The starting design was a 125-residue nanobody that lay against a mostly helical face of its target, a trafficking protein particle complex subunit from Tubulinosematidae. All structures and binding effects described here were computed, not measured in a laboratory.

Target sequence: MIIQFFVVNKSGGLIYKYERSSNTPINKLLVLSSTIYSLCTMYDNLFPSQNSLDIKQAIRLNNKVITFYKSPSGVSFVFVATEPCYNIIKVVYQMYSNFVAKDPFYEVDMPIKNDLFNPEPFFNELL

Starting nanobody: QVQLVETGGGLVQAGGSLRLSCAASGRDFILYPIAWFRQAPGTEREFVALILGPDHTRYADSVKGRFVISRDNDKNMAYLQMNSLKSEDTAIYYCGAVYVGRYGPRRDPSTYSYWGQGTQVTVSS

Predicted structure:
């Protein structure tokens, strides 16, 4: 079950967010996403993935699993879930690559505004 | 745009096995959930199985434990392995595809944007 999902730019800025059931206040959500991003960055420094989707990166914290991927451009895709999300990341990264990274009107590191980047129906099917 | 072609249908005795294939053309196959539906004469299309990703599958109750859906994203293929076939499994089988970002219940045929032409499966007693 996916609880939260974040896309974080190379500077640690939150550019996309999803929460299954919560409506966390934005100031707390920014702190949470930045903290998780820092944790994922430290993990990658200790156990480098070299930006490979084939290298499985996950951090287990109590009854939650943080699964993450950092793209070559420094964009991080972070799932907070009850189980690892390795295959889910591949789908979401392909969606980002096609509809955000290749969009000539997208300004790098800005919040994602393309309606075709829409992973939520996929997440709802994973209930 | 995605084009789908089913193959592997045929005549098989009850208790036998058959493997259906769904070949997809088009880019970014990984972004398209694939489902199998079936239609017997005089009925509406009935949900059989769907695959969202390699570890995310759903089955109709009538086929659980007998059918296995899978996909190979490198080959743009989806498969339906049908075991322990019964006469009530006789139908035209269709594969359908839908963009992963589209809302709608995945067990409902109206959610799917792309369809193959179907392949006949006939189970003799």
């Amino acid at each position: 079950m996916i609880i939260q999902f974040f896309v974080v730019n190379k500077s640690g800025g939150l550019i996309y967010k999803y929460e299954r059931s919560s409506n966390t206040p934005i100031n707390k959500l920014l702190v949470l996403s930045s903290t998780i991003y820092s944790l994922c960055t430290m993990y990658d420094n200790l156990f480098p993935s070299q930006n490979s989707l084939d290298i499985k990166q996950a951090i287990r914290l109590n009854n939650k699993v943080i699964t993450f991927y950092k793209s070559p451009s420094g964009v991080s895709f972070v799932f907070v879930a009850t189980e690892p999300c390795y295959n889910i990341i591949k789908v979401v990264y392909q969606m980002y690559s096609n509809f955000v990274a290749k969009d000539p009107f997208y300004e790098v590191d800005m919040p994602i505004k393309n309606d075709l980047f829409n992973p939520e129906p996929f997440f709802n099917e994973l209930l | 745009q995605v084009q789908l072609v089913e193959t592997g249908g045929g005549l098989v005795q009850a208790g036998g096995s058959l493997r259906l294939s769904c070949a997809a053309s088009g880019r970014d196959f990984i972004l398209y959930p694939i489902a199998w539906f079936r239609q017997a004469p005089g009925t509406e299309r009935e949900f059989v199985a769907l695959i969202l990703g390699p570890d995310h599958t759903r089955y109709a109750d009538s086929v659980k434990g007998r059918f296995v859906i899978s996909r190979d994203n490198d080959k743009n293929m989806a498969y339906l392995q049908m075991n322990s076939l019964k006469s009530e499994d006789t139908a035209i089988y269709y594969c359908g595809a839908v963009y992963v970002g589209r809302y709608g219940p995945r067990r409902d045929p109206s959610t799917y944007s792309y369809w193959g032409q179907g392949t006949q499966v006939t189970v003799s007693s």

Residues are numbered sequentially along each chain, without an antibody numbering scheme. The nanobody's CDR1 rested on the target helix spanning N87 to F99, using D28, I30 and L31. Its CDR2 reached the start of that helix with P54, and the target's C-terminal helix, around F122, E125 and L126, with L52, H56 and R58. In CDR3, Y99, V100 and G101 met both helices and the target's L116 to N118 loop, while Y103 and R106 leaned on the C-terminal helix. Each mutant was built from the running best, initially this design, and compared with it. All edits were to the nanobody.

The first mutant carried I30Y in CDR1, where isoleucine had packed against the target's K90, V91 and Q94. It ranked far worse and was dropped. No reliable pose emerged, so the tyrosine's contacts were unknown. A compact, branched hydrocarbon may suit this stretch of helix better than a long ring with a polar tip.

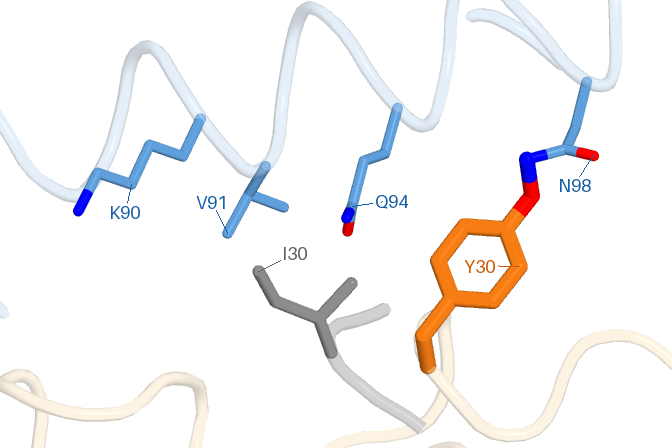
I30Y beside target K90, V91, Q94 and N98, with the old side chain gray, the new one orange and target residues blue. The close-ups each come from a single predicted structure, whose polar contacts are dashed; the text follows the consensus of the predictions, so the two can differ.

Next came L52I with S110K. In CDR2, L52 had lain against the target's F122 and E125, while S110 in CDR3 had no consistent contact. The pair was predicted to improve binding and became the running best. I52 kept the same partners, K110 stayed out of steady contact, and the nanobody's Y99 gained packing against target L116. The loops may have settled differently, but neither edit could be credited alone.

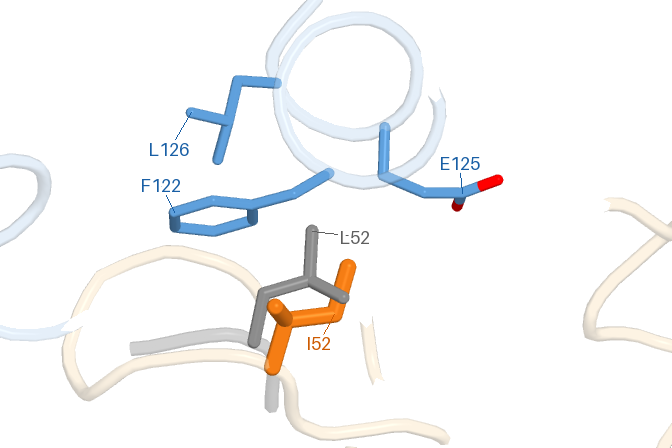
L52I with target F122, E125 and L126.

R58G removed a CDR2 side chain that had hydrogen-bonded to the backbone of target E125 and L127. This was expected to hurt binding badly, and the arginine stayed. The mutant could not be placed on the target with confidence. Backbone carbonyls at the end of a helix readily accept hydrogen bonds from arginine, so glycine probably took away an anchor.

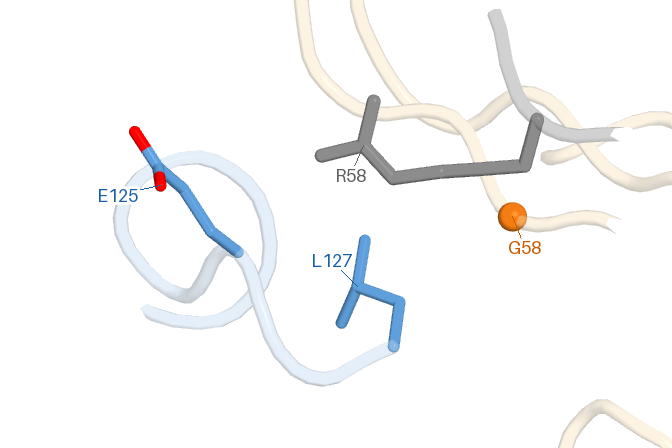
R58G with target E125 and L127.

Another mutant combined L31Y with I52L. In CDR1, L31 had nestled against the target's V91, Q94 and M95, and I52 had touched its F122 and E125. The combination ranked much worse and was discarded, yielding no dependable pose. Leucine at 52 had been tolerated in the starting design, which cast suspicion on the fit of the tyrosine, though the edits were not separated.

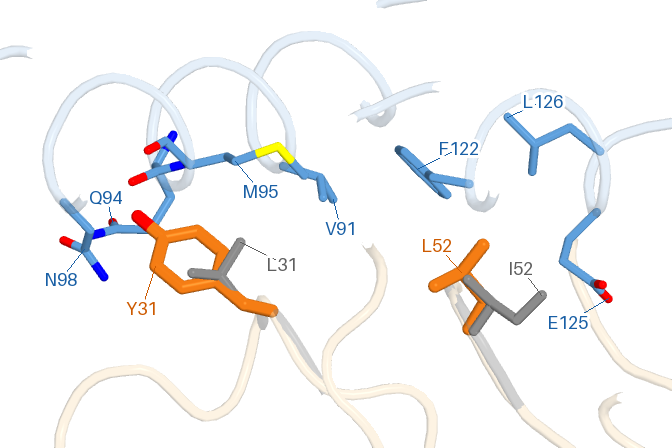
L31Y and I52L, laid onto the earlier design's pose, with target V91, Q94, M95, N98, F122, E125 and L126.

Y103M replaced a CDR3 tyrosine that had packed on the target's N118 and P121 and hydrogen-bonded to its E120. The edit was predicted to diminish binding sharply and was not kept. Methionine only grazed P121. Aromatic rings stack well on proline, and a hydroxyl can pair with a carboxylate, so losing both features probably outweighed any relief from the nanobody's R27 no longer lying near the like-charged target K102.

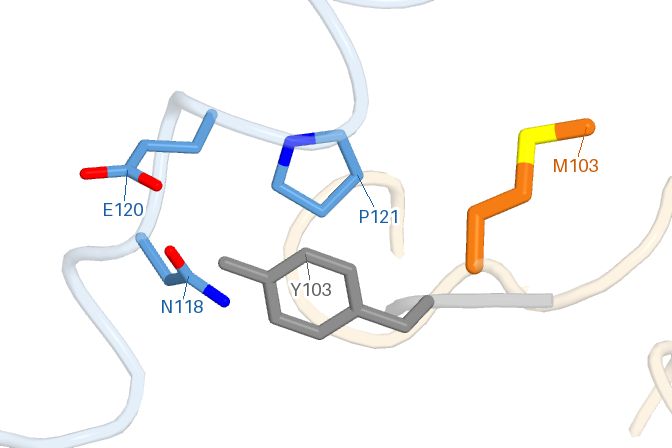
Y103M with target N118, E120 and P121.

Also in CDR3, Y99T changed a residue that had pressed against target F99 and L116 and made a hydrogen bond to the L116 backbone. A large predicted impairment of binding ruled it out. The complex had no trustworthy arrangement. Threonine retains a hydroxyl, but is probably too short to reach that backbone or cover the hydrophobic surface beside it.

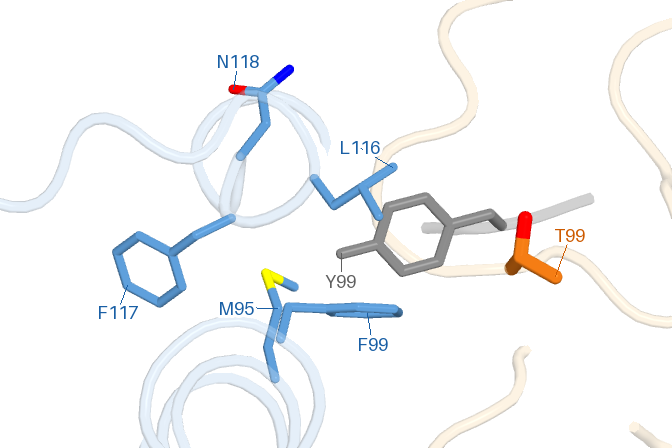
Y99T with target M95, F99, L116, F117 and N118.

R106Y exchanged the CDR3 arginine that had rested against target E125. It ranked far worse, leaving the running best unchanged, and its position on the target was uncertain. A flexible, positive side chain plausibly complements the glutamate in a way that a stiff, neutral ring cannot.

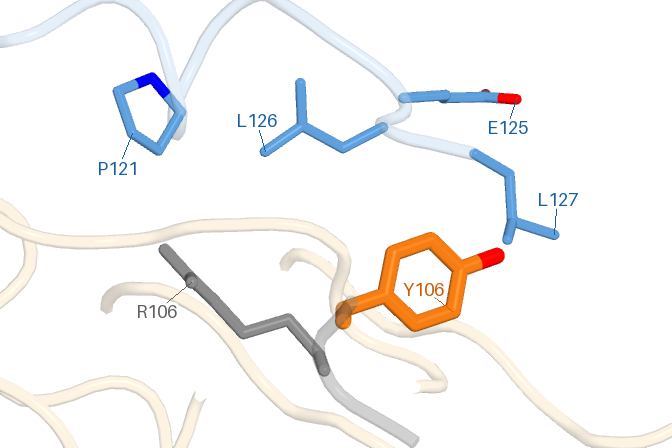
R106Y with target P121, E125, L126 and L127.

L31W returned to the leucine seated on the target's V91, Q94 and M95, this time as a single edit. It was predicted to impair binding severely and was set aside. No convincing pose was found. Tryptophan offers ample hydrophobic surface, so the result suggested that shape mattered here as well as hydrophobicity.

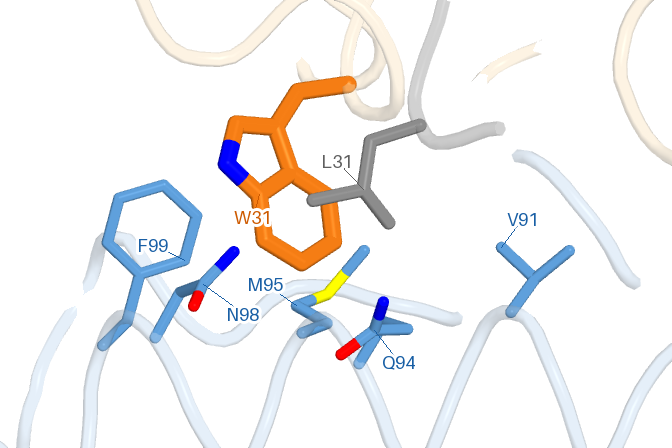
L31W with target V91, Q94, M95, N98 and F99.

R27N and D28Q were made together in CDR1. R27 had sat near the target's K102, another positive charge, and D28 had hydrogen-bonded to its Q94 and N98. The mutant ranked about the same, so the running best stood. N27 had no lasting contact, while Q28 bonded to and packed against N98 but lost Q94. Either relief from repulsion offset the lost bond, or neither change mattered much.

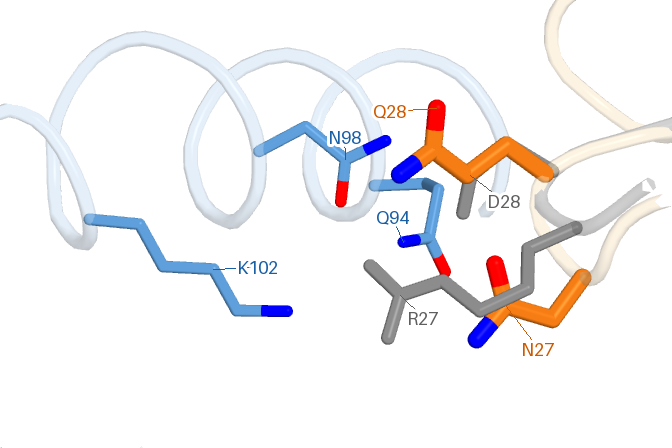
R27N and D28Q with target Q94, N98 and K102.

I30R with L31I altered the neighbouring CDR1 residues that together had covered the target's K90, V91, Q94 and M95. The pair was expected to hurt binding greatly and was not carried forward. No pose could be trusted. Arginine would bring positive charge near K90, and isoleucine branches closer to the backbone than leucine, so either edit could have spoiled the fit.

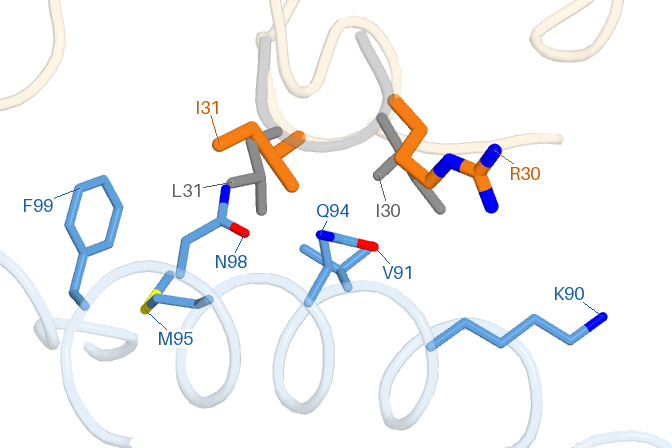
I30R and L31I, laid onto the earlier design's pose, with target K90, V91, Q94, M95, N98 and F99.

L31S put a small polar residue where leucine had contacted target V91, Q94 and M95. Predicted binding was greatly diminished, and the leucine remained. Again the nanobody found no well-defined placement. Serine would leave a nonpolar patch poorly covered. With larger and smaller replacements both faring badly, the site appeared to need leucine's particular size and shape.

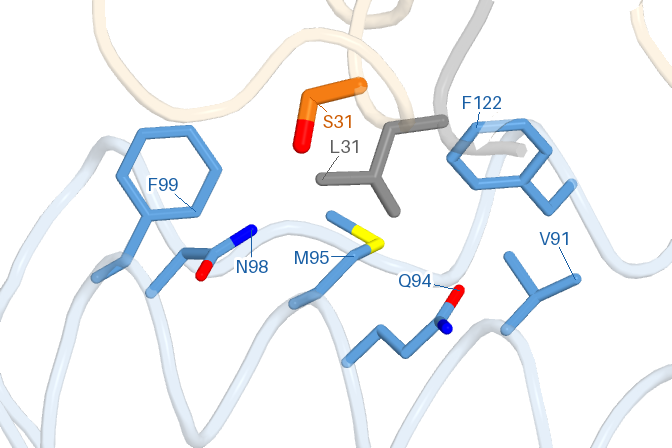
L31S with target V91, Q94, M95, N98, F99 and F122.

G53L added a side chain in CDR2, where glycine had made no regular contact with the target. It was predicted to boost binding and became the running best, joining L52I and S110K. The leucine packed against target N87, F122 and L126, bridging the two helices. It most likely filled vacant space of about its own size and buried hydrophobic surface.

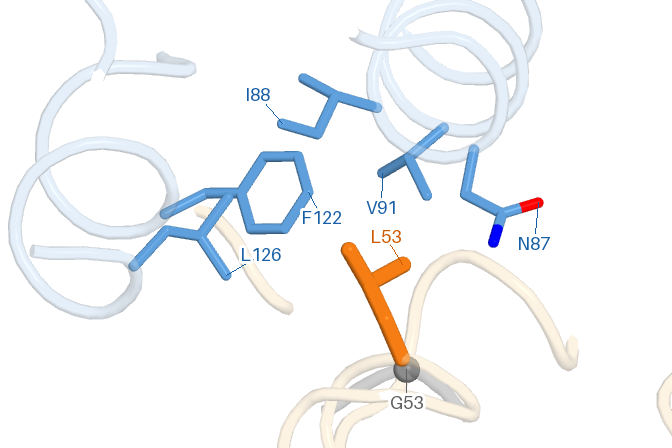
G53L with target N87, I88, V91, F122 and L126.

The following mutant paired D55E with R106I. In CDR2, D55 had only brushed target N87, while R106 in CDR3 now both packed against target E125 and formed a salt bridge with it. This mutant ranked far worse and was dropped. E55 gained a hydrogen bond to N87, but I106 scarcely reached E125. The lost charge pairing was a plausible cause, consistent with R106Y, although a cost from D55E could not be excluded.

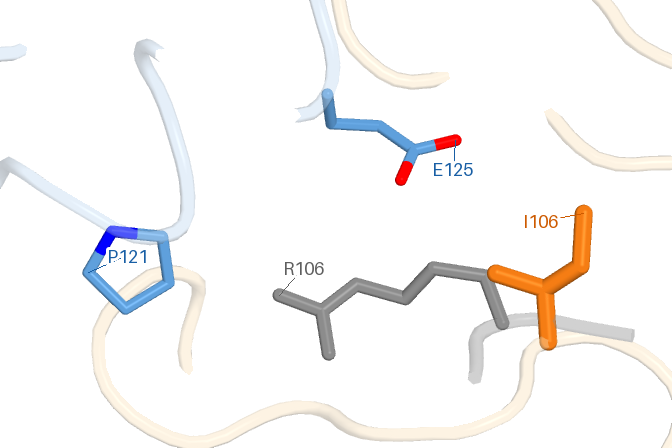
R106I with target P121 and E125.

L53F enlarged the CDR2 leucine lodged among the target's N87, F122 and L126. It was predicted to impair binding strongly, so L53 was retained. Phenylalanine kept those partners and also reached target I88, so the contacts alone did not explain the loss. The rigid ring may have crowded a space that leucine filled comfortably.

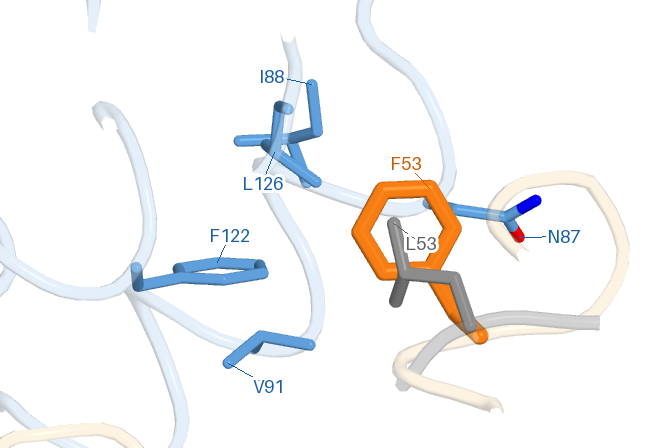
L53F with target N87, I88, V91, F122 and L126.

P33N replaced a CDR1 proline that had no persistent contact with the target. The mutant ranked better and took over as the running best. N33 itself made only glancing contact with target E125, but other nanobody residues gained: I52 packed against target L126, R58 formed a salt bridge with E125, and V100 made a backbone-to-backbone hydrogen bond with F122. Removing proline's constraint may have let the neighbouring loops sit more closely.

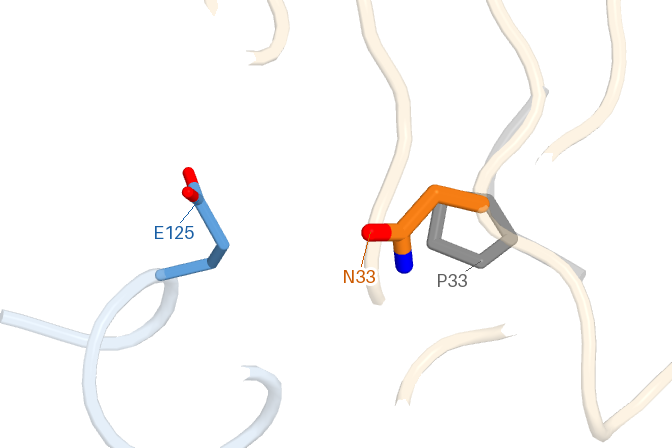
P33N with target E125.

R58G was then combined with G101I. R58 had held target E125 through both its backbone and its charge, and G101 in CDR3 had used its own backbone to hydrogen-bond to target N118. The edits were expected to hurt binding heavily and were rejected. No credible pose resulted. R58G had already been damaging alone, so this said little about G101I, though a branched side chain could crowd such a close backbone approach.

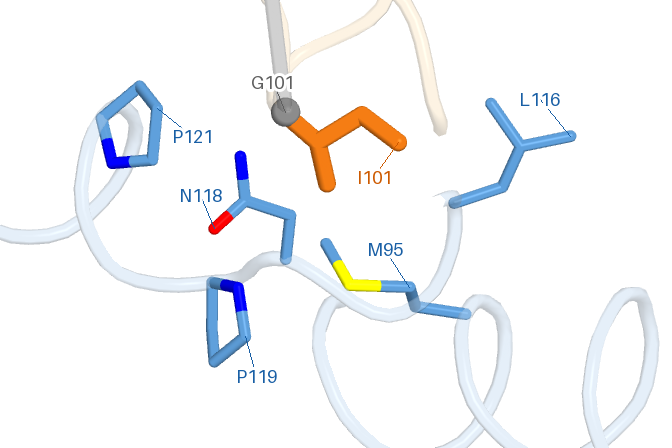
G101I, laid onto the earlier design's pose, with target M95, L116, N118, P119 and P121.

The overall best design carried P33N, L52I, G53L and S110K. It ranked far better than the start, and its predicted interface was a confident one.

Final nanobody: QVQLVETGGGLVQAGGSLRLSCAASGRDFILYNIAWFRQAPGTEREFVALIILPDHTRYADSVKGRFVISRDNDKNMAYLQMNSLKSEDTAIYYCGAVYVGRYGPRRDPKTYSYWGQGTQVTVSS

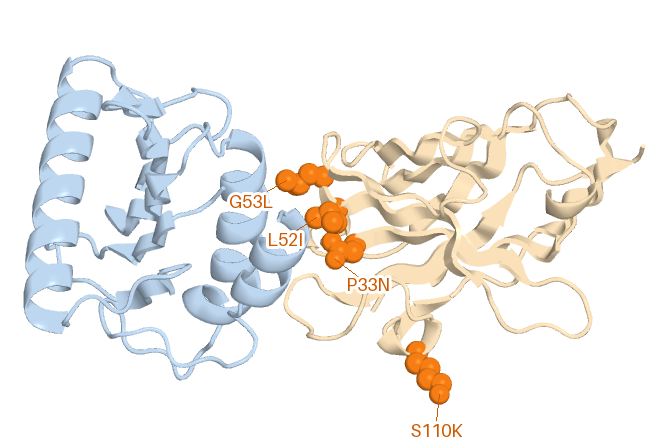
The whole final complex, with the target pale blue, the nanobody pale orange and the side chains that differ from the start as orange spheres.

For this target, the predictions favored well-fitted aliphatic side chains on the helices: nanobody I30 and L31 over the target's K90 to M95 stretch, and I52 and L53 against its F122 and L126. They favored tyrosines at nanobody positions 99 and 103, each combining packing with a hydrogen bond, the former to the target's L116 backbone and the latter to its E120. They also favored the nanobody's R58 and R106 beside the acidic target E125, and asparagine over proline at 33, apparently for its effect on neighbouring residues. The nanobody's V100 and G101 supplied backbone hydrogen bonds in the final model, while its positions 27 and 28 tolerated a joint polar substitution.

The predictions argued against aromatic rings at nanobody positions 30, 31 and 53, shrinking L31, giving up either tyrosine, and removing either arginine near target E125. They favored filling unused space with a side chain of matching size while preserving the polar anchors around it.